# Side-chain replacements in a nanobody against a DUF306 protein

The starting design was a 116-residue nanobody (VHH) that could not be placed with confidence on its target, a DUF306 domain-containing protein from Bacteroides. All structures and outcomes described here came from computation, and none from experiment.

Target: MKKVSILIFTFCLILSSCATSKRAQQEVSITATQWKLITVATSSKELKPSEENPVTLKIENNQASGNSGCNYFSGPVELKEKSLKFGDLASTRKYCMESMEIENAVLKALSETDNYRIKDNKLELRKGSQTLATFAIAN

Starting design: QVQLQESGGGLVQPGGSLRLSCAASGDVSSIVMMGWYRQSPGKQRELVATIEAEGNTTHVYSVKGRFTISRENAKNAWYLQMNSLKPEDTGVYYCHAFLENLDHSWGQGTQVTVSS

Predicted complex (target, then binder):
Amino acid sequence: MKKVSILIFTFCLILSSCATSKRAQQEVSITATQWKLITVATSSKELKPSEENPVTLKIENNQASGNSGCNYFSGPVELKEKSLKFGDLASTRKYCMESMEIENAVLKALSETDNYRIKDNKLELRKGSQTLATFAIAN
Amino acid sequence: QVQLQESGGGLVQPGGSLRLSCAASGDVSSIVMMGWYRQSPGKQRELVATIEAEGNTTHVYSVKGRFTISRENAKNAWYLQMNSLKPEDTGVYYCHAFLENLDHSWGQGTQVTVSS
Repeated sequence: MKKVSILIFTFCLILSSCATSKRAQQEVSITATQWKLITVATSSKELKPSEENPVTLKIENNQASGNSGCNYFSGPVELKEKSLKFGDLASTRKYCMESMEIENAVLKALSETDNYRIKDNKLELRKGSQTLATFAIAN
Repeated sequence: QVQLQESGGGLVQPGGSLRLSCAASGDVSSIVMMGWYRQSPGKQRELVATIEAEGNTTHVYSVKGRFTISRENAKNAWYLQMNSLKPEDTGVYYCHAFLENLDHSWGQGTQVTVSS
């Protein structure tokens, strides 16, 4: 009778140890990650890029670079903790009628960004609490 | 990969001129835009001028009318002609290549000093 009680306590302790296992946390850095646009906000709607003309963003060494759907862009960026401010961006000047709306919306969102948040492996470019654009990790 | 080498910096009096050169080697066909950046003491690196592969140029307001970026295709070379130099133009000037894969290449920098 005394031996059975000791074995029950031992099994309970093992189960308690398993219950305290931490779930793996995955942290994504805004830098050294290439981002692909999911949506960008305008005053009236959200826009999605076409699969044929993806919109990309990369931030590294205080430099932003990417493609806004038609044109390449690059320029300085200030990044401190969650504060994010794009400086003057240089862009190529191809005319692409079908990409003009998304390109204009993306460049406007970049210019208005003052902070960012990463949530569920997505990058949100924000102005105050307003989300201007959402990106996924590009593959 | 693309390698960049700057030359042409130096000491010059206010109102003087310098011509910076940047020679590119490697996968030069991957370059979508070339630029010149500068870094003044205690400041972050800033854009000065750009030139696209198609030849379009952009100059920041503080150098417009004084500086001209240009390209010599036969030599894979880019230039920054700097005229009417001012003490505030003092800094290290970097040649920059922006590539199709969103990578960047930078030169080592060339010092420009404008002082009496």

Numbering runs sequentially along each chain, without an antibody scheme. Every replacement was made in the nanobody, and each candidate was compared with the parent sequence, the best design up to that point.

## The CDR3 loop

The affinity of the H96R variant was estimated to be lower than that of the parent sequence. Neither the histidine nor the longer, positively charged arginine gave a reliable pose, so contacts could not explain the difference.

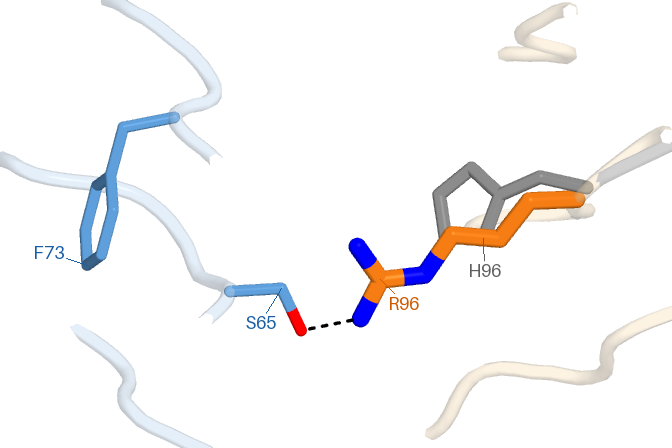
H96R near Ser65 and Phe73, with the old binder laid onto the new pose (old side chain gray, new one orange, target residues blue). In every panel, a dashed line is a polar contact in that particular model; the discussion ignores those that don't recur across predictions.

F98W gave a worse predicted binder. Enlarging this aromatic side chain left the pose uncertain, and no particular interaction could be blamed.

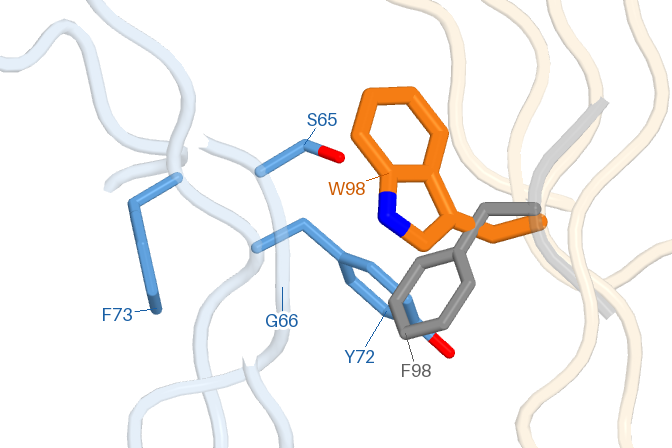
F98W near target Ser65, Gly66, Tyr72 and Phe73, with the old binder laid onto the new pose.

D103E was predicted to favor binding and was carried forward. A pose could now be assigned, in which Glu103 grazed target Lys58. The extra methylene may have brought the carboxylate nearer the lysine, although so faint a contact was a partial explanation at best.

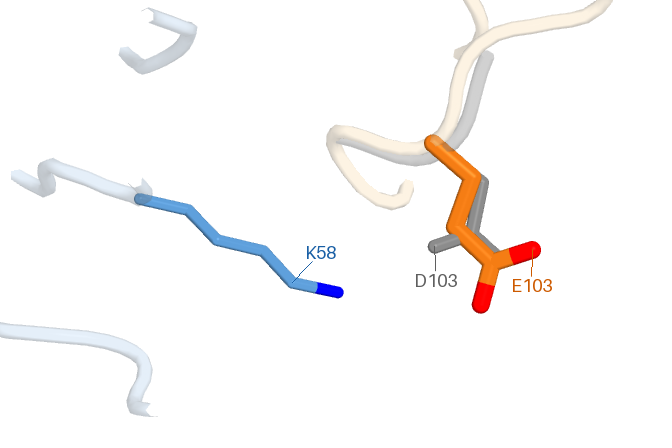
D103E beside target Lys58.

## Contacts across the three loops

The candidate combining E52Y in CDR2 with H104L in CDR3 was estimated to have far lower affinity than the parent sequence. Glu52 had rested on target Thr92 and hydrogen-bonded to the Arg93 backbone, while His104 had lain against Gln63 and hydrogen-bonded to Ser65. With both polar partners replaced, the pose became unreliable, and their shares of the loss could not be separated.

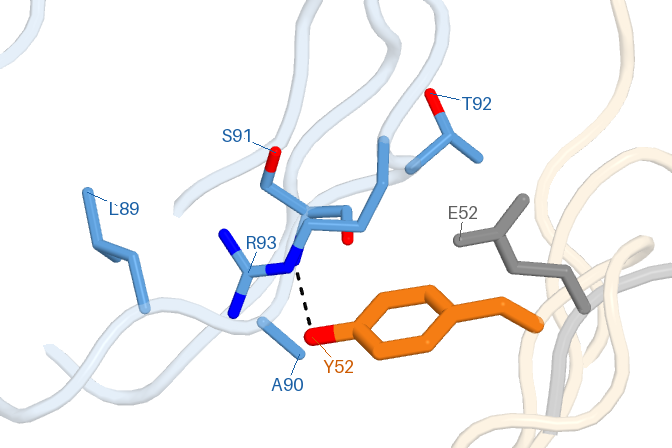
E52Y beside the target loop from Leu89 to Arg93.

M33L in CDR1 with F98L in CDR3 made a much better predicted binder, and both were retained. Leu33 sat on target Ala90 as the methionine had, whereas Leu98 only brushed Ser65, Tyr72, Phe73 and Ser74, against which the phenylalanine had packed. The lighter contact did not account for the gain, which belonged to the pair.

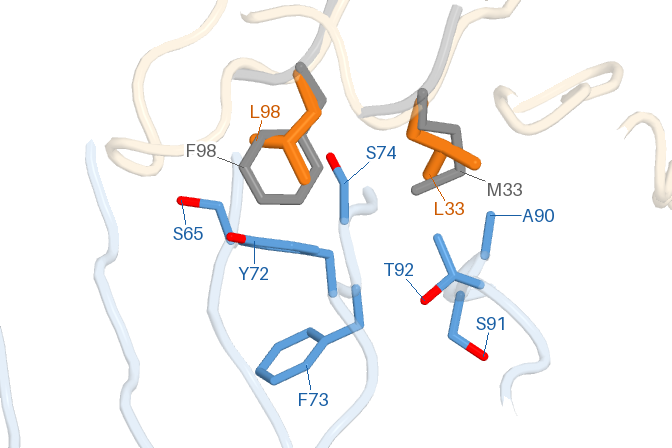
F98L and M33L with target Ser65, Tyr72 to Ser74 and Ala90 to Thr92.

Together, L99F, E100R, L102I and H104Q were computed to be favorable for binding, and this candidate became the parent sequence. Phe99 grazed target Tyr72, where Leu99 had lacked a steady partner. Arg100 packed on that tyrosine, which Glu100 had only skimmed, and hydrogen-bonded to it through the backbone. Ile102 kept the leucine's backbone bond to Ser65 and its contacts with Gly66 and Tyr72, while spreading onto Gln34, Thr56, Leu57, Lys58 and Ser65. Gln104 hydrogen-bonded to Gln63 and Ser65, where the histidine had by then merely rested on Gln63.

Nearby, the binder's Leu98 settled onto Tyr72 and Phe73, and its Asn101 gained a backbone bond to Gln34. A closer fit of the whole loop apparently outweighed the CDR2 contacts lost at target Ala90 and Arg93.

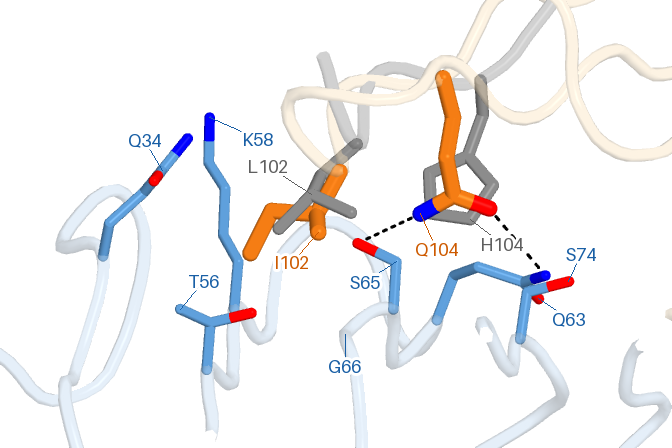
L102I and H104Q among target Gln34, Thr56, Lys58, Gln63, Ser65, Gly66 and Ser74.

The affinity of the CDR2 variant T57N was estimated to exceed that of the parent sequence, and the replacement was kept. Thr57 had made a backbone hydrogen bond to target Arg93, which Asn57 scarcely reached. However, framework residues Leu47 and Tyr61 now met target Asp88 and Ala90, respectively, suggesting an indirect benefit from how the nanobody was seated.

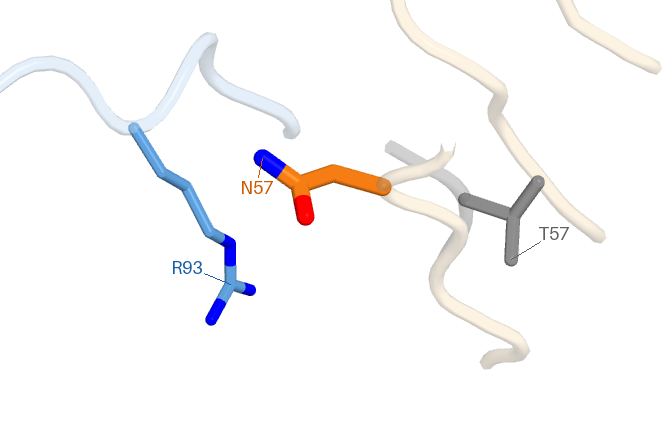
T57N beside target Arg93.

## CDR3 and the neighboring CDR2 surface

I102W yielded a much worse predicted binder. Tryptophan kept the backbone bond to target Ser65 and reached Lys58, but gave up isoleucine's contacts with Leu57 and Tyr72. The binder's Asn101 also lost its bond to Gln34, and Glu103 its packing on Lys58. The broad indole probably fitted poorly where a compact, branched side chain had sat.

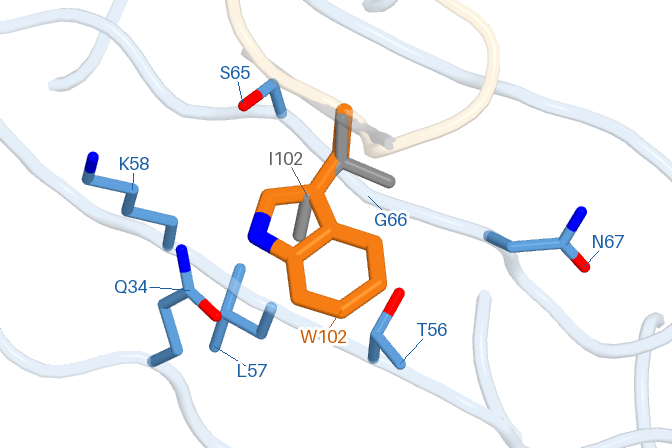
I102W among target Gln34, Thr56 to Lys58 and Ser65 to Asn67.

The combination of L98N, N101S, I102Y and E103N was modelled as strongly unfavorable for binding. Asn98 hydrogen-bonded to target Ser74 but left the rings of Tyr72 and Phe73. Tyr102 picked up Asn67 while abandoning Gln34, Thr56 and Leu57. Ser101 and Asn103 had no steady partners, so their predecessors' bonds to Gln34 and the salt bridge to Lys58 disappeared. Lost nonpolar packing was a plausible cause, though no single replacement could be held responsible.

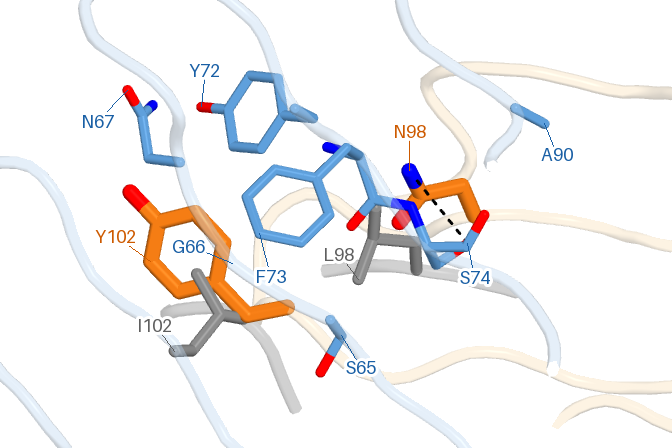
I102Y and L98N with target Ser65 to Asn67, Tyr72 to Ser74 and Ala90.

With E52L and Q104S, estimated affinity fell far below that of the parent sequence. Leu52 still lay on target Thr92, but its hydrocarbon side chain could not hydrogen-bond to the Arg93 backbone. Ser104 seemed too short to reach Gln63 and Ser65 as glutamine had. Either loss could have mattered, as could the departure of the binder's Leu33 and Tyr61 from Ala90.

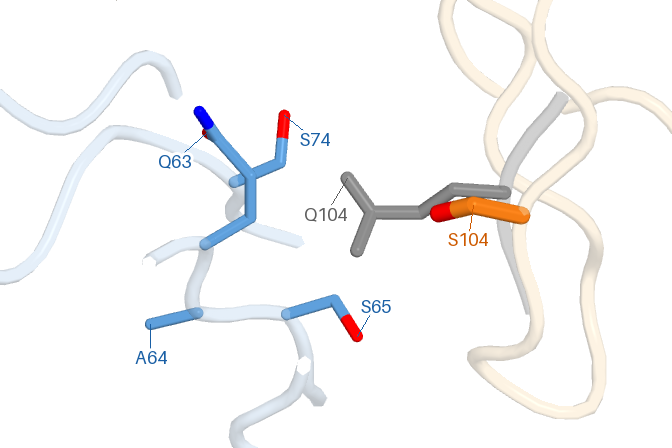
Q104S near target Gln63, Ala64, Ser65 and Ser74.

E103R brought essentially no change in predicted binding, and the parent sequence was retained. Arginine found no steady partner, forfeiting glutamate's salt bridge to target Lys58 and hydrogen bond to Gln34; the backbone bond from the binder's Asn101 to Gln34 went too. These interactions therefore appeared dispensable in this sequence, perhaps because exposed polar groups are nearly as well satisfied by water.

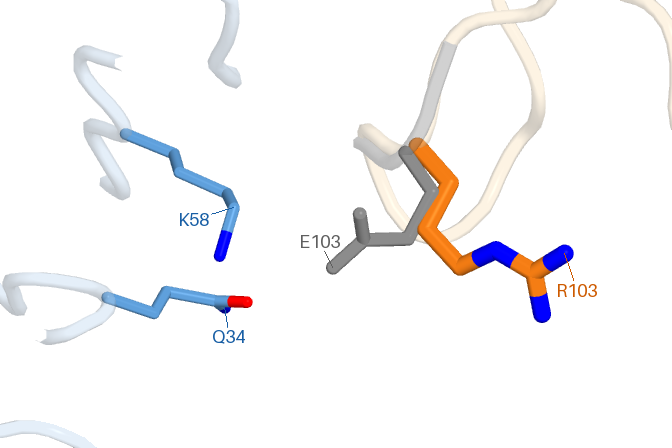
E103R near target Gln34 and Lys58.

T50H in CDR2 with L98G was predicted to be unfavorable for binding. His50 rested on target Ala90 just as threonine had. Gly98, having no side chain, traded leucine's packing on Tyr72, Phe73 and Ser74 for a faint touch on Tyr72, and the binder's Ile102 slipped off Thr56. The vacated space was the more visible defect, but the histidine's effect was not isolated.

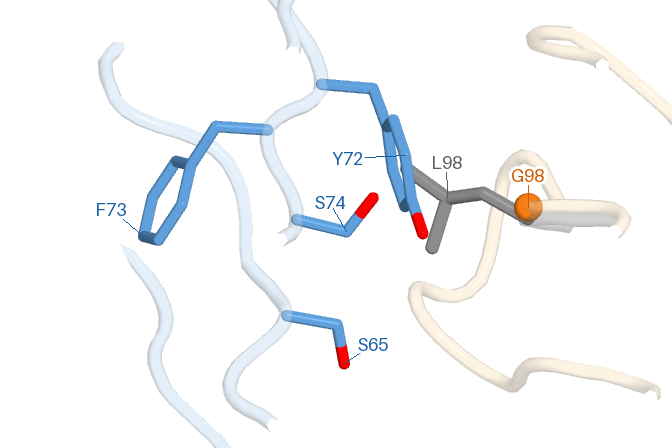
L98G near target Ser65, Tyr72, Phe73 and Ser74.

## CDR1 and the other loop contacts

The CDR1 variant V32W had a far lower estimated affinity than the parent sequence. Both side chains packed on target Tyr72, but with tryptophan, the binder's Leu47 left Asp88, and Asn101 and Glu103 lost their bonds to Gln34. Since those bonds had been expendable in E103R, the contacts explained little of the drop; the bulky ring may have disturbed the overall fit.

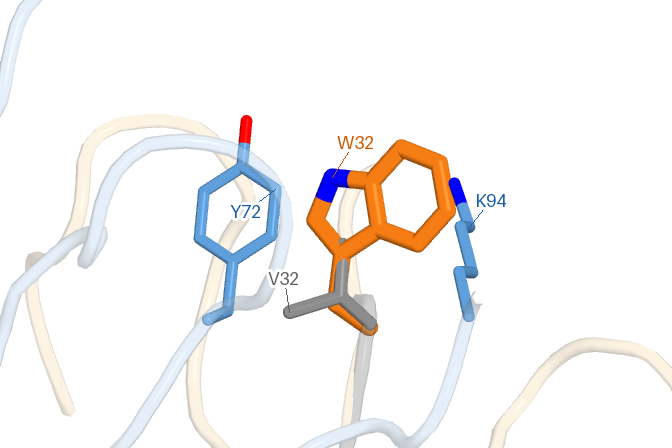
V32W beside target Tyr72 and Lys94.

E52L paired with L98A produced a much worse predicted binder, with no dependable pose. The pair removed the carboxylate that had bonded to the target's Arg93 backbone and shortened the side chain covering Tyr72, Phe73 and Ser74, possibly loosening separate footholds at once.

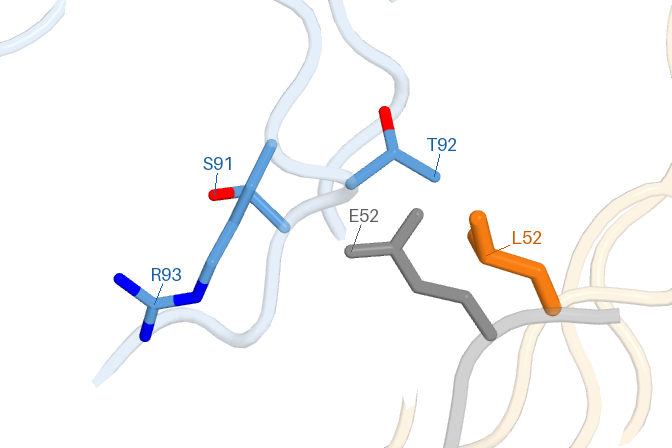
E52L near target Ser91, Thr92 and Arg93.

In combination, L33K, E52R, L98F and I102T were computed to be highly unfavorable for binding, and no reliable pose was obtained. Lysine put a charge where leucine had packed on target Ala90 and Ser91, and arginine reversed the charge beside Arg93. Phenylalanine restored bulk at position 98, while threonine made position 102 smaller and more polar. Any of these could have contributed.

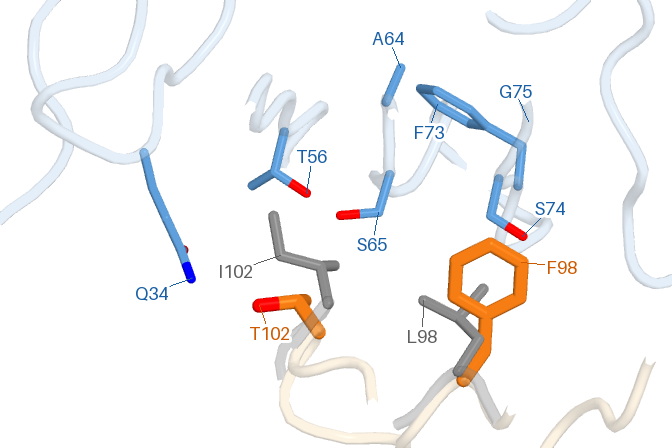
I102T and L98F near target Gln34, Thr56, Ala64, Ser65 and Phe73 to Gly75, with the variant laid onto the earlier design's pose.

## The resulting interface

The best design carried M33L, T57N, F98L, L99F, E100R, L102I, D103E and H104Q. It was predicted to bind far better than the starting design, through a confidently modelled interface.

Final design: QVQLQESGGGLVQPGGSLRLSCAASGDVSSIVLMGWYRQSPGKQRELVATIEAEGNNTHVYSVKGRFTISRENAKNAWYLQMNSLKPEDTGVYYCHALFRNIEQSWGQGTQVTVSS

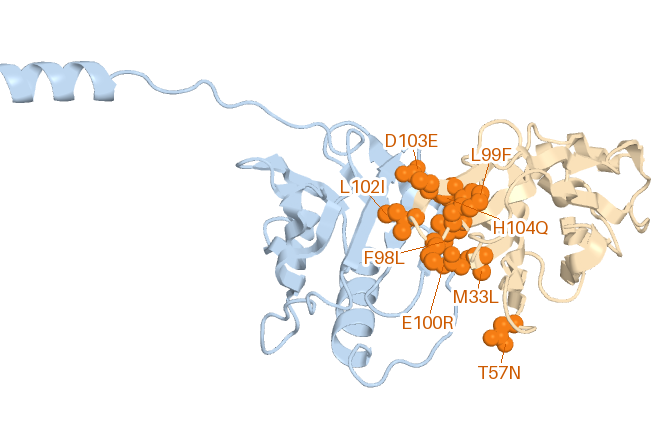
The final complex, with the target pale blue, the binder pale orange and side chains that differ from the start shown as orange spheres.

The predictions favored a CDR3 lying closely along the target's strands, with medium-sized aliphatic side chains at its center: Leu98 over Tyr72, Phe73 and Ser74, and Ile102 between Thr56, Leu57, Gly66 and Tyr72. Backbone hydrogen bonds from binder positions 100 and 102 held Tyr72 and Ser65. Position 104 appeared to suit a polar side chain long enough to reach Gln63 and Ser65, such as glutamine.

At the target's Asp88 to Arg93 loop, the favored arrangement placed the binder's Leu33, Leu47, Thr50 and Tyr61 around Ala90, with Glu52 accepting a hydrogen bond from the Arg93 backbone. Every candidate that replaced Glu52 fared far worse, though each carried other changes.

The clearest replacements to avoid were tryptophans at positions 32, 98 and 102. The predictions also disfavored a very small or polar residue at 98, on evidence from combinations only. The charge at 103, despite its salt bridge to Lys58, mattered little once the rest of the interface was in place.